The starting design is a 69-residue helical minibinder that lays its first two helices against the target, protein-glutamate methylesterase. All structures and outcomes here are computed predictions, and none has been tested in the lab.

Target sequence: MKPELIIIGGSAGAFSTILSILNHLDKDINIPIVIVLHRLKNTTSSFEAILQKNTHYSVKEIEDKEKIQKSFIYTAPSDYHLLLEEDFCFSLDVSEMVNFSRPSIDVTFESFSTILKEKCCGILLSGSNHDGANGLKIMAENNGKTIIQDCNEAEFDIMPKAAKTICNKHQELNTTNIINTLNNEYR

Starting binder sequence: VSPEVAELLSAFADEAIEYRRLKGLSDEELEALAERNAEIRGRAFGAVGEDPDAVIEVYRALVREKARQ

In silico complex, binder last:
């Protein structure tokens, strides 16, 4: 059976918004969540530790060929592109960088929306480059639900603005309304 | 602030410095960006148990320190 999934993409400035979203999800929500965040040089795995502390979800870094499970927040590991296979397992790929990034948000949004279609929800947050804009457009074309962070709210608006510029189908929502939308849709 | 949060704040300060480089921000523009981002970080980490004022203070100090390098 095709699972429902939320994918959250971001880079510079996205972390605080991710924390706010995850901390305010209703405890009845168990839809799996995938986070594709451009990792900073020389950071530790502090992000996962902080997330695990304050959520009812189990937080883990994705392993190759791992099957999607409810009640998990999955983080895309550094230096791999994150793909979804037709059997709904994650796949880690070492192909060339896309948009100067690996993982690339574009790669994941396109891969997941090709498989999941209307069952995926893509959320593109703050970032300082255009990665994710093309992938989110493809997700909308595949009938996925697509959200960008309000460009006036985003700490670094380049990323959501790039998506808005090339596609008019996305919902532009501030953090509070992202939270409300997720709680209403996936409860 | 905890060691995990301090590492993240240092990484976020690096993001601000890179953004300054990309956009050609003046010292005044960088300071304004850091002030706004510090407030956002104070609220976010405050919600997960950190002292918001400590988060703000540490982040702004890190941005200033890295800007001088």
């Amino acid at each position: 059976m095709k699972p429902e999934l939320i994918i959250i993409g971001g880079s510079a400035g996205a972390f605080s918004t991710i924390l706010s979203i995850l901390n305010h999800l209703d405890k009845d929500i168990n839809i799996p969540i995938v986070i594709v965040l451009h990792r900073l040089k020389n950071t530790t795995s502090s992000f996962e530790a902080i997330l695990q502390k304050n959520t009812h979800y189990s937080v883990k870094e994705i392993e190759d060929k791992e099957k999607i499970q409810k009640s998990f927040i999955y983080t895309a590991p550094s230096d791999y592109h994150l793909l979804l296979e037709e059997d709904f397992c994650f796949s880690l790929d070492v192909s060339e960088m896309v948009n100067f990034s690996r993982p690339s948000i574009d790669v994941t949004f396109e891969s997941f929306s090709t498989i999941l279609k209307e069952k995926c929800c893509g959320i593109l947050l703050s970032g300082s480059n255009h990665d994710g804009a093309n992938g989110l457009k493809i997700m909308a074309e595949n009938n996925g639900k697509t959200i960008i962070q309000d460009c006036n709210e985003a700490e670094f608006d380049i990323m959501p603005k790039a998506a808005k510029t090339i596609c008019n189908k996305h919902q532009e929502l501030n953090t509070t309304n992202i939270i409300n939308t997720l709680n209403n849709e996936y409860r | 602030v905890s060691p995990e949060v301090a590492e993240l704040l240092s990484a976020f300060a690096d993001e601000a410095i890179e953004y300054r480089r990309l956009k050609g921000l003046s010292d005044e523009e960088l300071e304004a960006l850091a002030e706004r981002n510090a407030e956002i970080r104070g609220r976010a980490f405050g919600a997960v148990g950190e002292d918001p004022d400590a988060v703000i203070e540490v982040y702004r100090a890190l941005v200033r320190e890295k800007a001088r390098q």

Binder L8 and F12 on helix 1 and F45 on helix 2 cover a hydrophobic patch formed by target F15, L19 and I50. Binder Y19, K23, L33, N37, I40 and R41 meet a second region, around target E155, F156 and I158. Every mutation is in the binder, and each mutant is compared with the current lead, initially this design.

L22I/R41A changes a helix 1 leucine that grazes target S128 and a helix 2 arginine that forms a salt bridge with target E155. Predicted affinity increases greatly, and this mutant becomes the current lead. Neither new side chain makes much contact, but binder L8 now reaches target T43, binder F12 reaches target L40, and binder R36 hydrogen-bonds to the backbone of target N152. Removing the long arginine may let the helices settle better, though the two mutations cannot be separated.

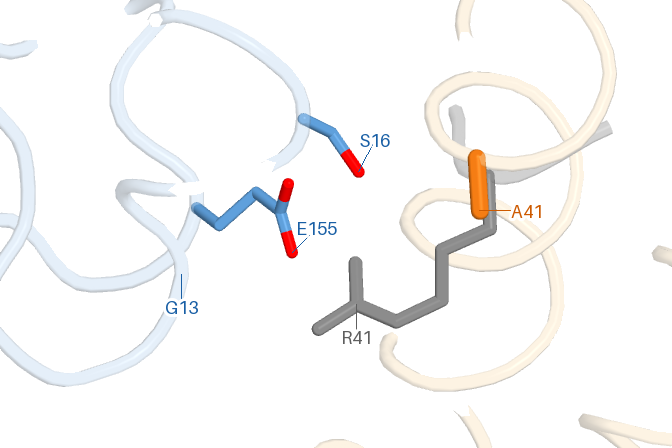
R41A beside target G13, S16 and E155, with the old side chain in gray, the new one in orange and target residues in blue. Dashes in these pictures mark polar contacts in a single prediction; the discussion ignores those that don't recur across predictions.

In E7A/E65R, the helix 1 glutamate being replaced touches target T43 and hydrogen-bonds to target S46, while E65 on helix 3 has no lasting target contact. Predicted binding is unchanged, so the lead stays. Neither new residue engages the target consistently, which suggests that the hydrogen bond is dispensable.

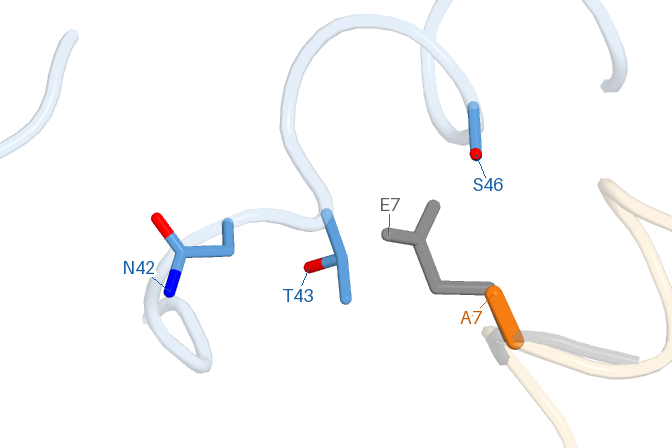
E7A, from the double mutant, near target N42, T43 and S46.

E7A alone removes the same side chain from target T43 and S46. It is predicted to be harmless, but is not adopted. The alanine only brushes those residues, and binder F12 leaves target L40. A polar contact here probably gains little over contact with water.

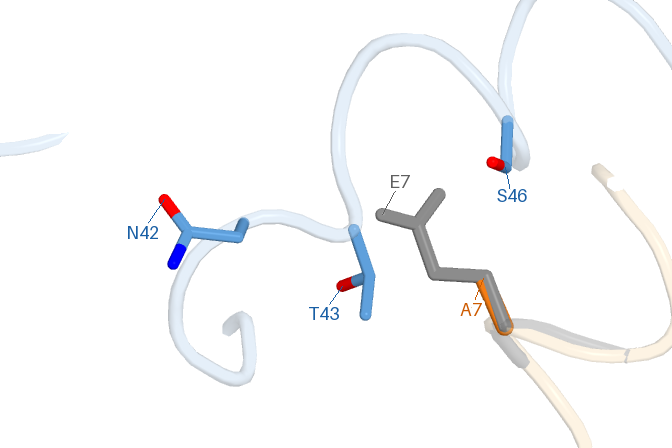
The single mutation E7A near target N42, T43 and S46.

A16L enlarges a helix 1 alanine that just reaches target F156. Predicted affinity stays about the same, and the lead is retained. The leucine rests against F156, but binder L33 loses that ring and binder F12 loses target L40, so the gain and losses may cancel.

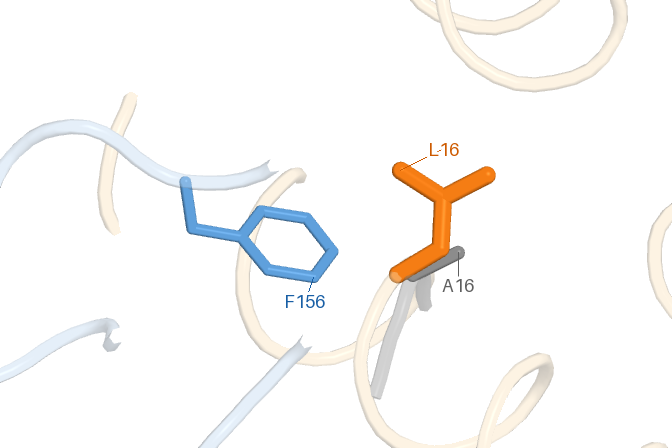
A16L next to target F156.

A47L alters a helix 2 residue whose contact is a backbone hydrogen bond to target N54. Predicted binding is improved, and A47L joins the current lead. The leucine keeps that bond and lies against target S20, N23 and H24. Nearby, binder A44 gains target L19 and binder V48 shifts from target N54 to K53, while helix 1 loses some contact with target L40. The likely benefit is that leucine covers helical surface that alanine is too short to reach.

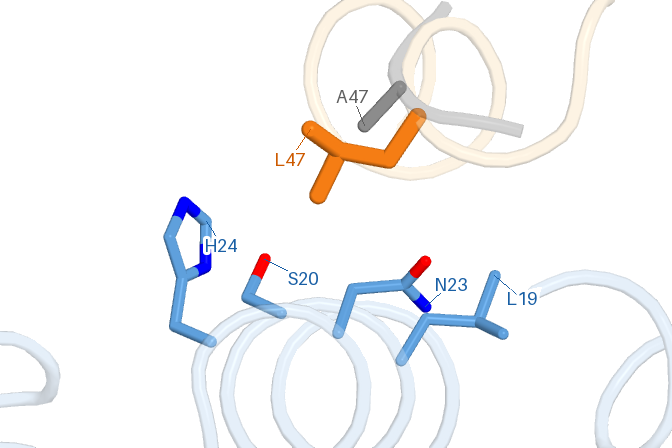
A47L among target L19, S20, N23 and H24.

Y19R/I40Y replaces a helix 1 tyrosine lying on target F156 and I158 and a helix 2 isoleucine lying on target E155. The pair is predicted to be very harmful and is dropped. The binder can no longer be placed reliably, so there are no new contacts to interpret. Lost aromatic packing at position 19 or crowding at position 40 could be responsible.

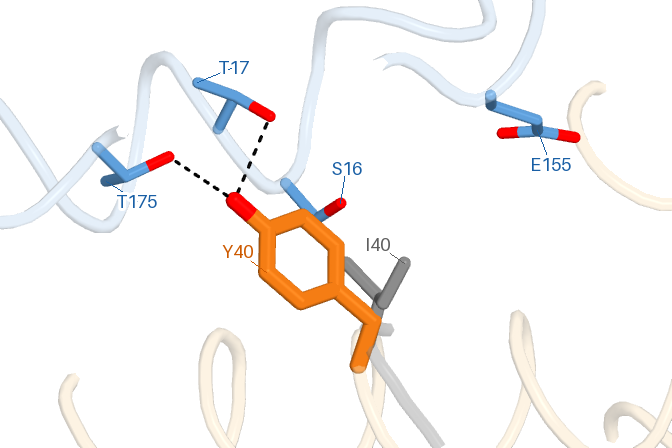
I40Y with target S16, T17, E155 and T175.

E15L/R36H changes two residues that hydrogen-bond to the target's backbone. E15 on helix 1 bonds to target G13 and touches A12, and R36 on helix 2 bonds to target N152, E153 and A154. Predicted affinity increases, and both mutations are carried forward. Binder L15 contacts target A12 and F156, while binder H36 leans on target E153 and keeps the bond to its backbone. Binder F12 also gains target A12 and G13, and binder A16 gains target F156, though a few other contacts lapse. Closer nonpolar packing may contribute, but this mutant alone cannot assign the credit.

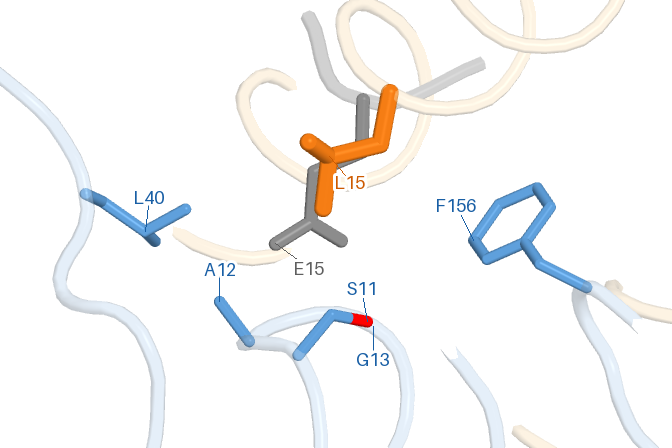
E15L surrounded by target S11, A12, G13, L40 and F156.

F12I/L47Y swaps the phenylalanine over target A12, G13 and F15 and the leucine over target S20, N23 and H24. Predicted binding is reduced, and the lead stands. Binder Y47 keeps the leucine's partners, whereas binder I12 touches target F15 and F156 and gives up A12 and G13. Binder A44, F45 and V48 each lose contact with part of the hydrophobic patch. A branched side chain may fit position 12 less well than a flat ring, although the tyrosine could also be displacing helix 2.

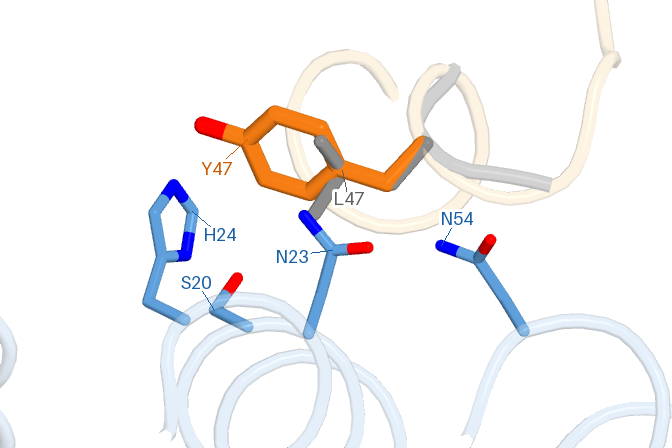
L47Y against target S20, N23, H24 and N54.

E7M/L8I alters neighbours on helix 1, where E7 now only skims target N42 and T44, and L8 sits on target F15 and F47. The result is no real change in predicted affinity, and neither mutation is kept. The methionine remains peripheral, and the isoleucine holds target F47 while trading F15 for T43. Position 8 seems to accept either aliphatic shape.

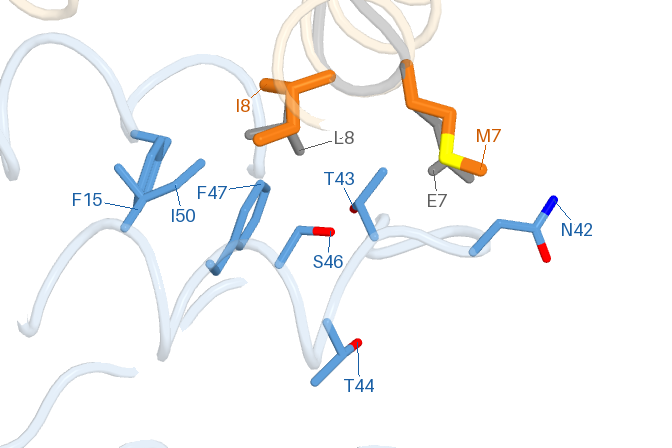
L8I and E7M with target F15, N42, T43, T44, S46, F47 and I50.

L15E/I40R puts charges in place of the leucine on target A12 and F156 and the isoleucine on target E155. Predicted binding is unchanged, as is the lead. Binder E15 hydrogen-bonds to target S11 and S128 and to nearby backbone, and binder R40 forms salt bridges with target E153 and E155. These bonds may only repay the cost of taking charged groups out of water, along with the loss of binder F12's contacts with target A12 and F15.

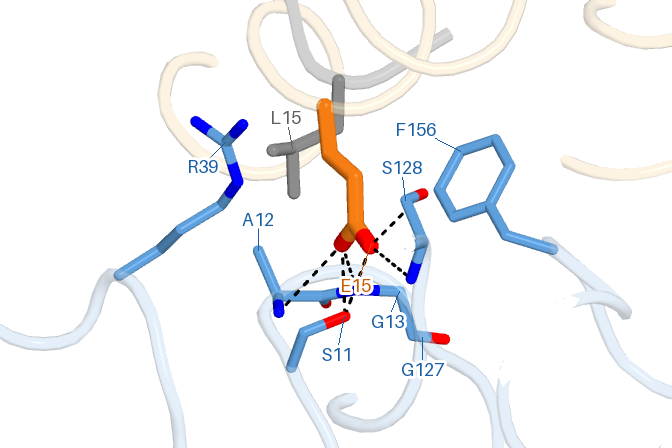
L15E, from the double mutant, near target S11, A12, G13, R39, S128 and F156.

F12W/L47N enlarges the ring that covers target A12, G13 and F15, and makes the residue on target S20, N23 and H24 polar. Predicted affinity decreases sharply, and the mutant is set aside. The tryptophan keeps target G13 but exchanges A12 and F15 for E155 and F156, and the asparagine hardly reaches the target. Binder H36 and N37 also lose their hydrogen bonds to the target's backbone. Poorer packing at either mutated site could explain the drop.

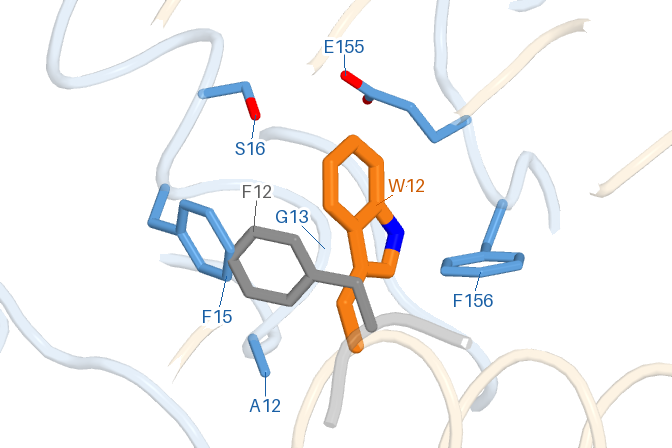
F12W with target A12, G13, F15, S16, E155 and F156.

E7N/V48K changes the glutamate at the fringe of target N42 and T44 and a helix 2 valine that touches target L19 and K53. Predicted binding is greatly reduced, so the lead is kept. No dependable bound arrangement emerges. Since position 7 tolerates other substitutions, the lysine is the likelier cause, as it would bring a positive charge beside both a leucine and another lysine.

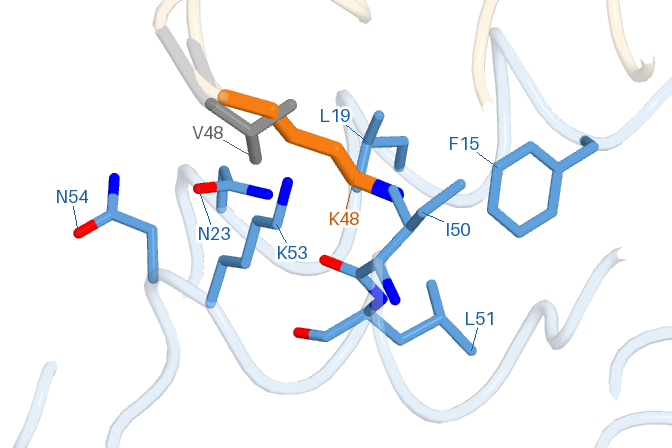
V48K, laid onto the lead's pose, near target F15, L19, I50, K53 and N54.

A44H puts a ring in place of the helix 2 methyl group that faces target S16 and L19. This is predicted to be very harmful and is not taken up. The histidine hydrogen-bonds to target S16 and the backbone of T17, but binder F12 loses target A12 and F15, and binder K23 loses its salt bridge with target D157. A bulky residue in this tight spot probably levers the binder away from its other contacts.

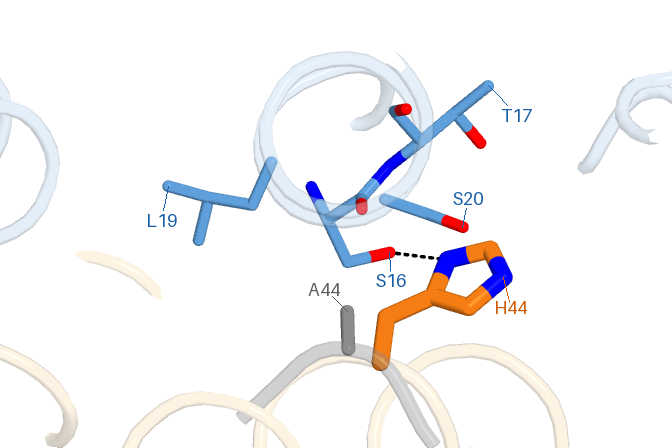
A44H facing target S16, T17, L19 and S20.

L15E alone restores the original glutamate where leucine touches target A12 and F156. The reversion is predicted to be harmless, and the lead keeps its leucine. The glutamate still contacts target F156 and hydrogen-bonds to target S11, S128 and the backbone of G13, so polar bonding apparently substitutes for nonpolar packing. This also points to R36H as the likelier source of the gain from E15L/R36H.

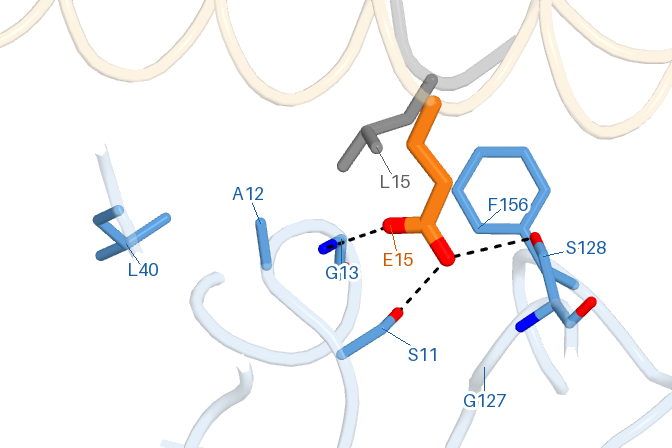
The single mutation L15E near target S11, A12, G13, S128 and F156.

V48Y places a large aromatic residue where valine meets target L19 and K53. Predicted affinity decreases, and valine stays. The tyrosine reaches target L19, N23, I50, L51 and N54 and hydrogen-bonds to the backbone there, yet binder F12 loses target A12 and F15, and binder H36 no longer rests on target E153. Making room for the ring seems to disturb the fit elsewhere.

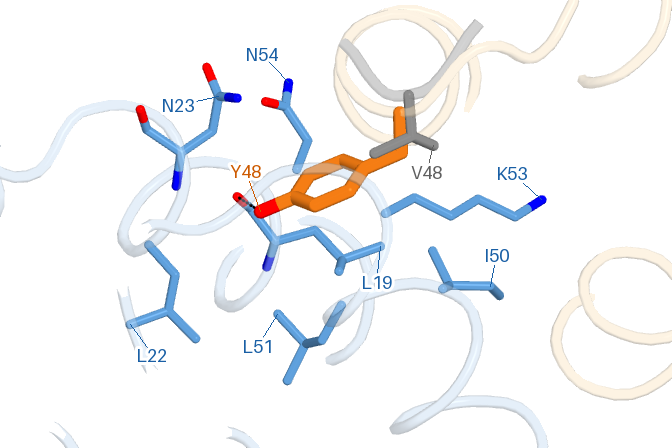
V48Y among target L19, N23, I50, L51, K53 and N54.

F45H substitutes a smaller, polar ring for the helix 2 phenylalanine on target F15, L19 and I50. Predicted binding is much reduced, and the mutation is discarded. The binder has no well-defined position on the target, probably because histidine is a poor partner for the centre of this hydrophobic patch.

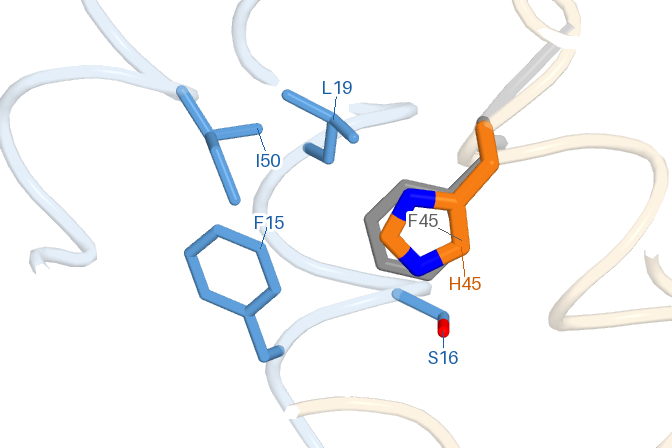
F45H, laid onto the lead's pose, with target F15, S16, L19 and I50.

The best design overall carries E15L/L22I/R36H/R41A/A47L. Its interface is modelled with confidence, and its predicted binding is greatly improved over the start.

Final binder sequence: VSPEVAELLSAFADLAIEYRRIKGLSDEELEALAEHNAEIAGRAFGLVGEDPDAVIEVYRALVREKARQ

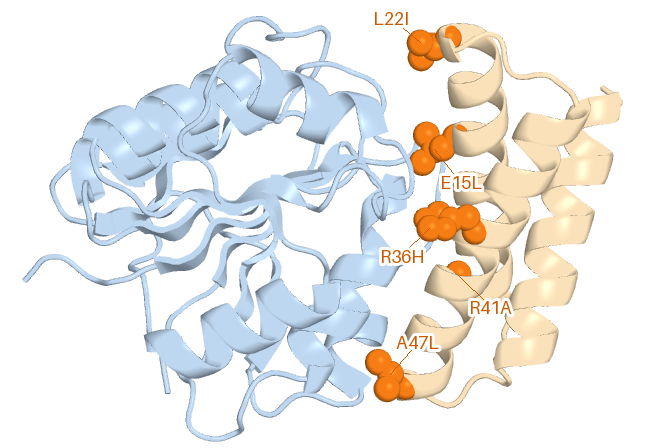
The final complex, with the target in pale blue, the binder in pale orange and side chains that differ from the start as orange spheres.

The predictions favor a binder that covers the patch around target F15, L19 and I50 with closely fitting nonpolar residues: phenylalanine at 45 and probably at 12, alanine at 44, valine at 48, and leucine or isoleucine at 8. Leucine at 47 extends that surface toward target S20, N23 and H24. Along target E153 to I158, the favored design uses binder Y19 for aromatic packing, K23 for a salt bridge, and H36 and N37 for hydrogen bonds to the backbone. Alanine at 41 and isoleucine at 22 are favored as a pair.

Binder position 7 is permissive, 15 takes leucine or glutamate, 16 takes alanine or leucine, and 40 tolerates arginine, at least alongside L15E. The predictions argue against bulk at 44 or 48, histidine at 45 and probably positive charge at 48. They also disfavor Y19R/I40Y and replacing F12 and L47 together. Extra hydrogen bonds or salt bridges bring no predicted gain in the mutants where binder F12 loses its seat on target A12 and F15.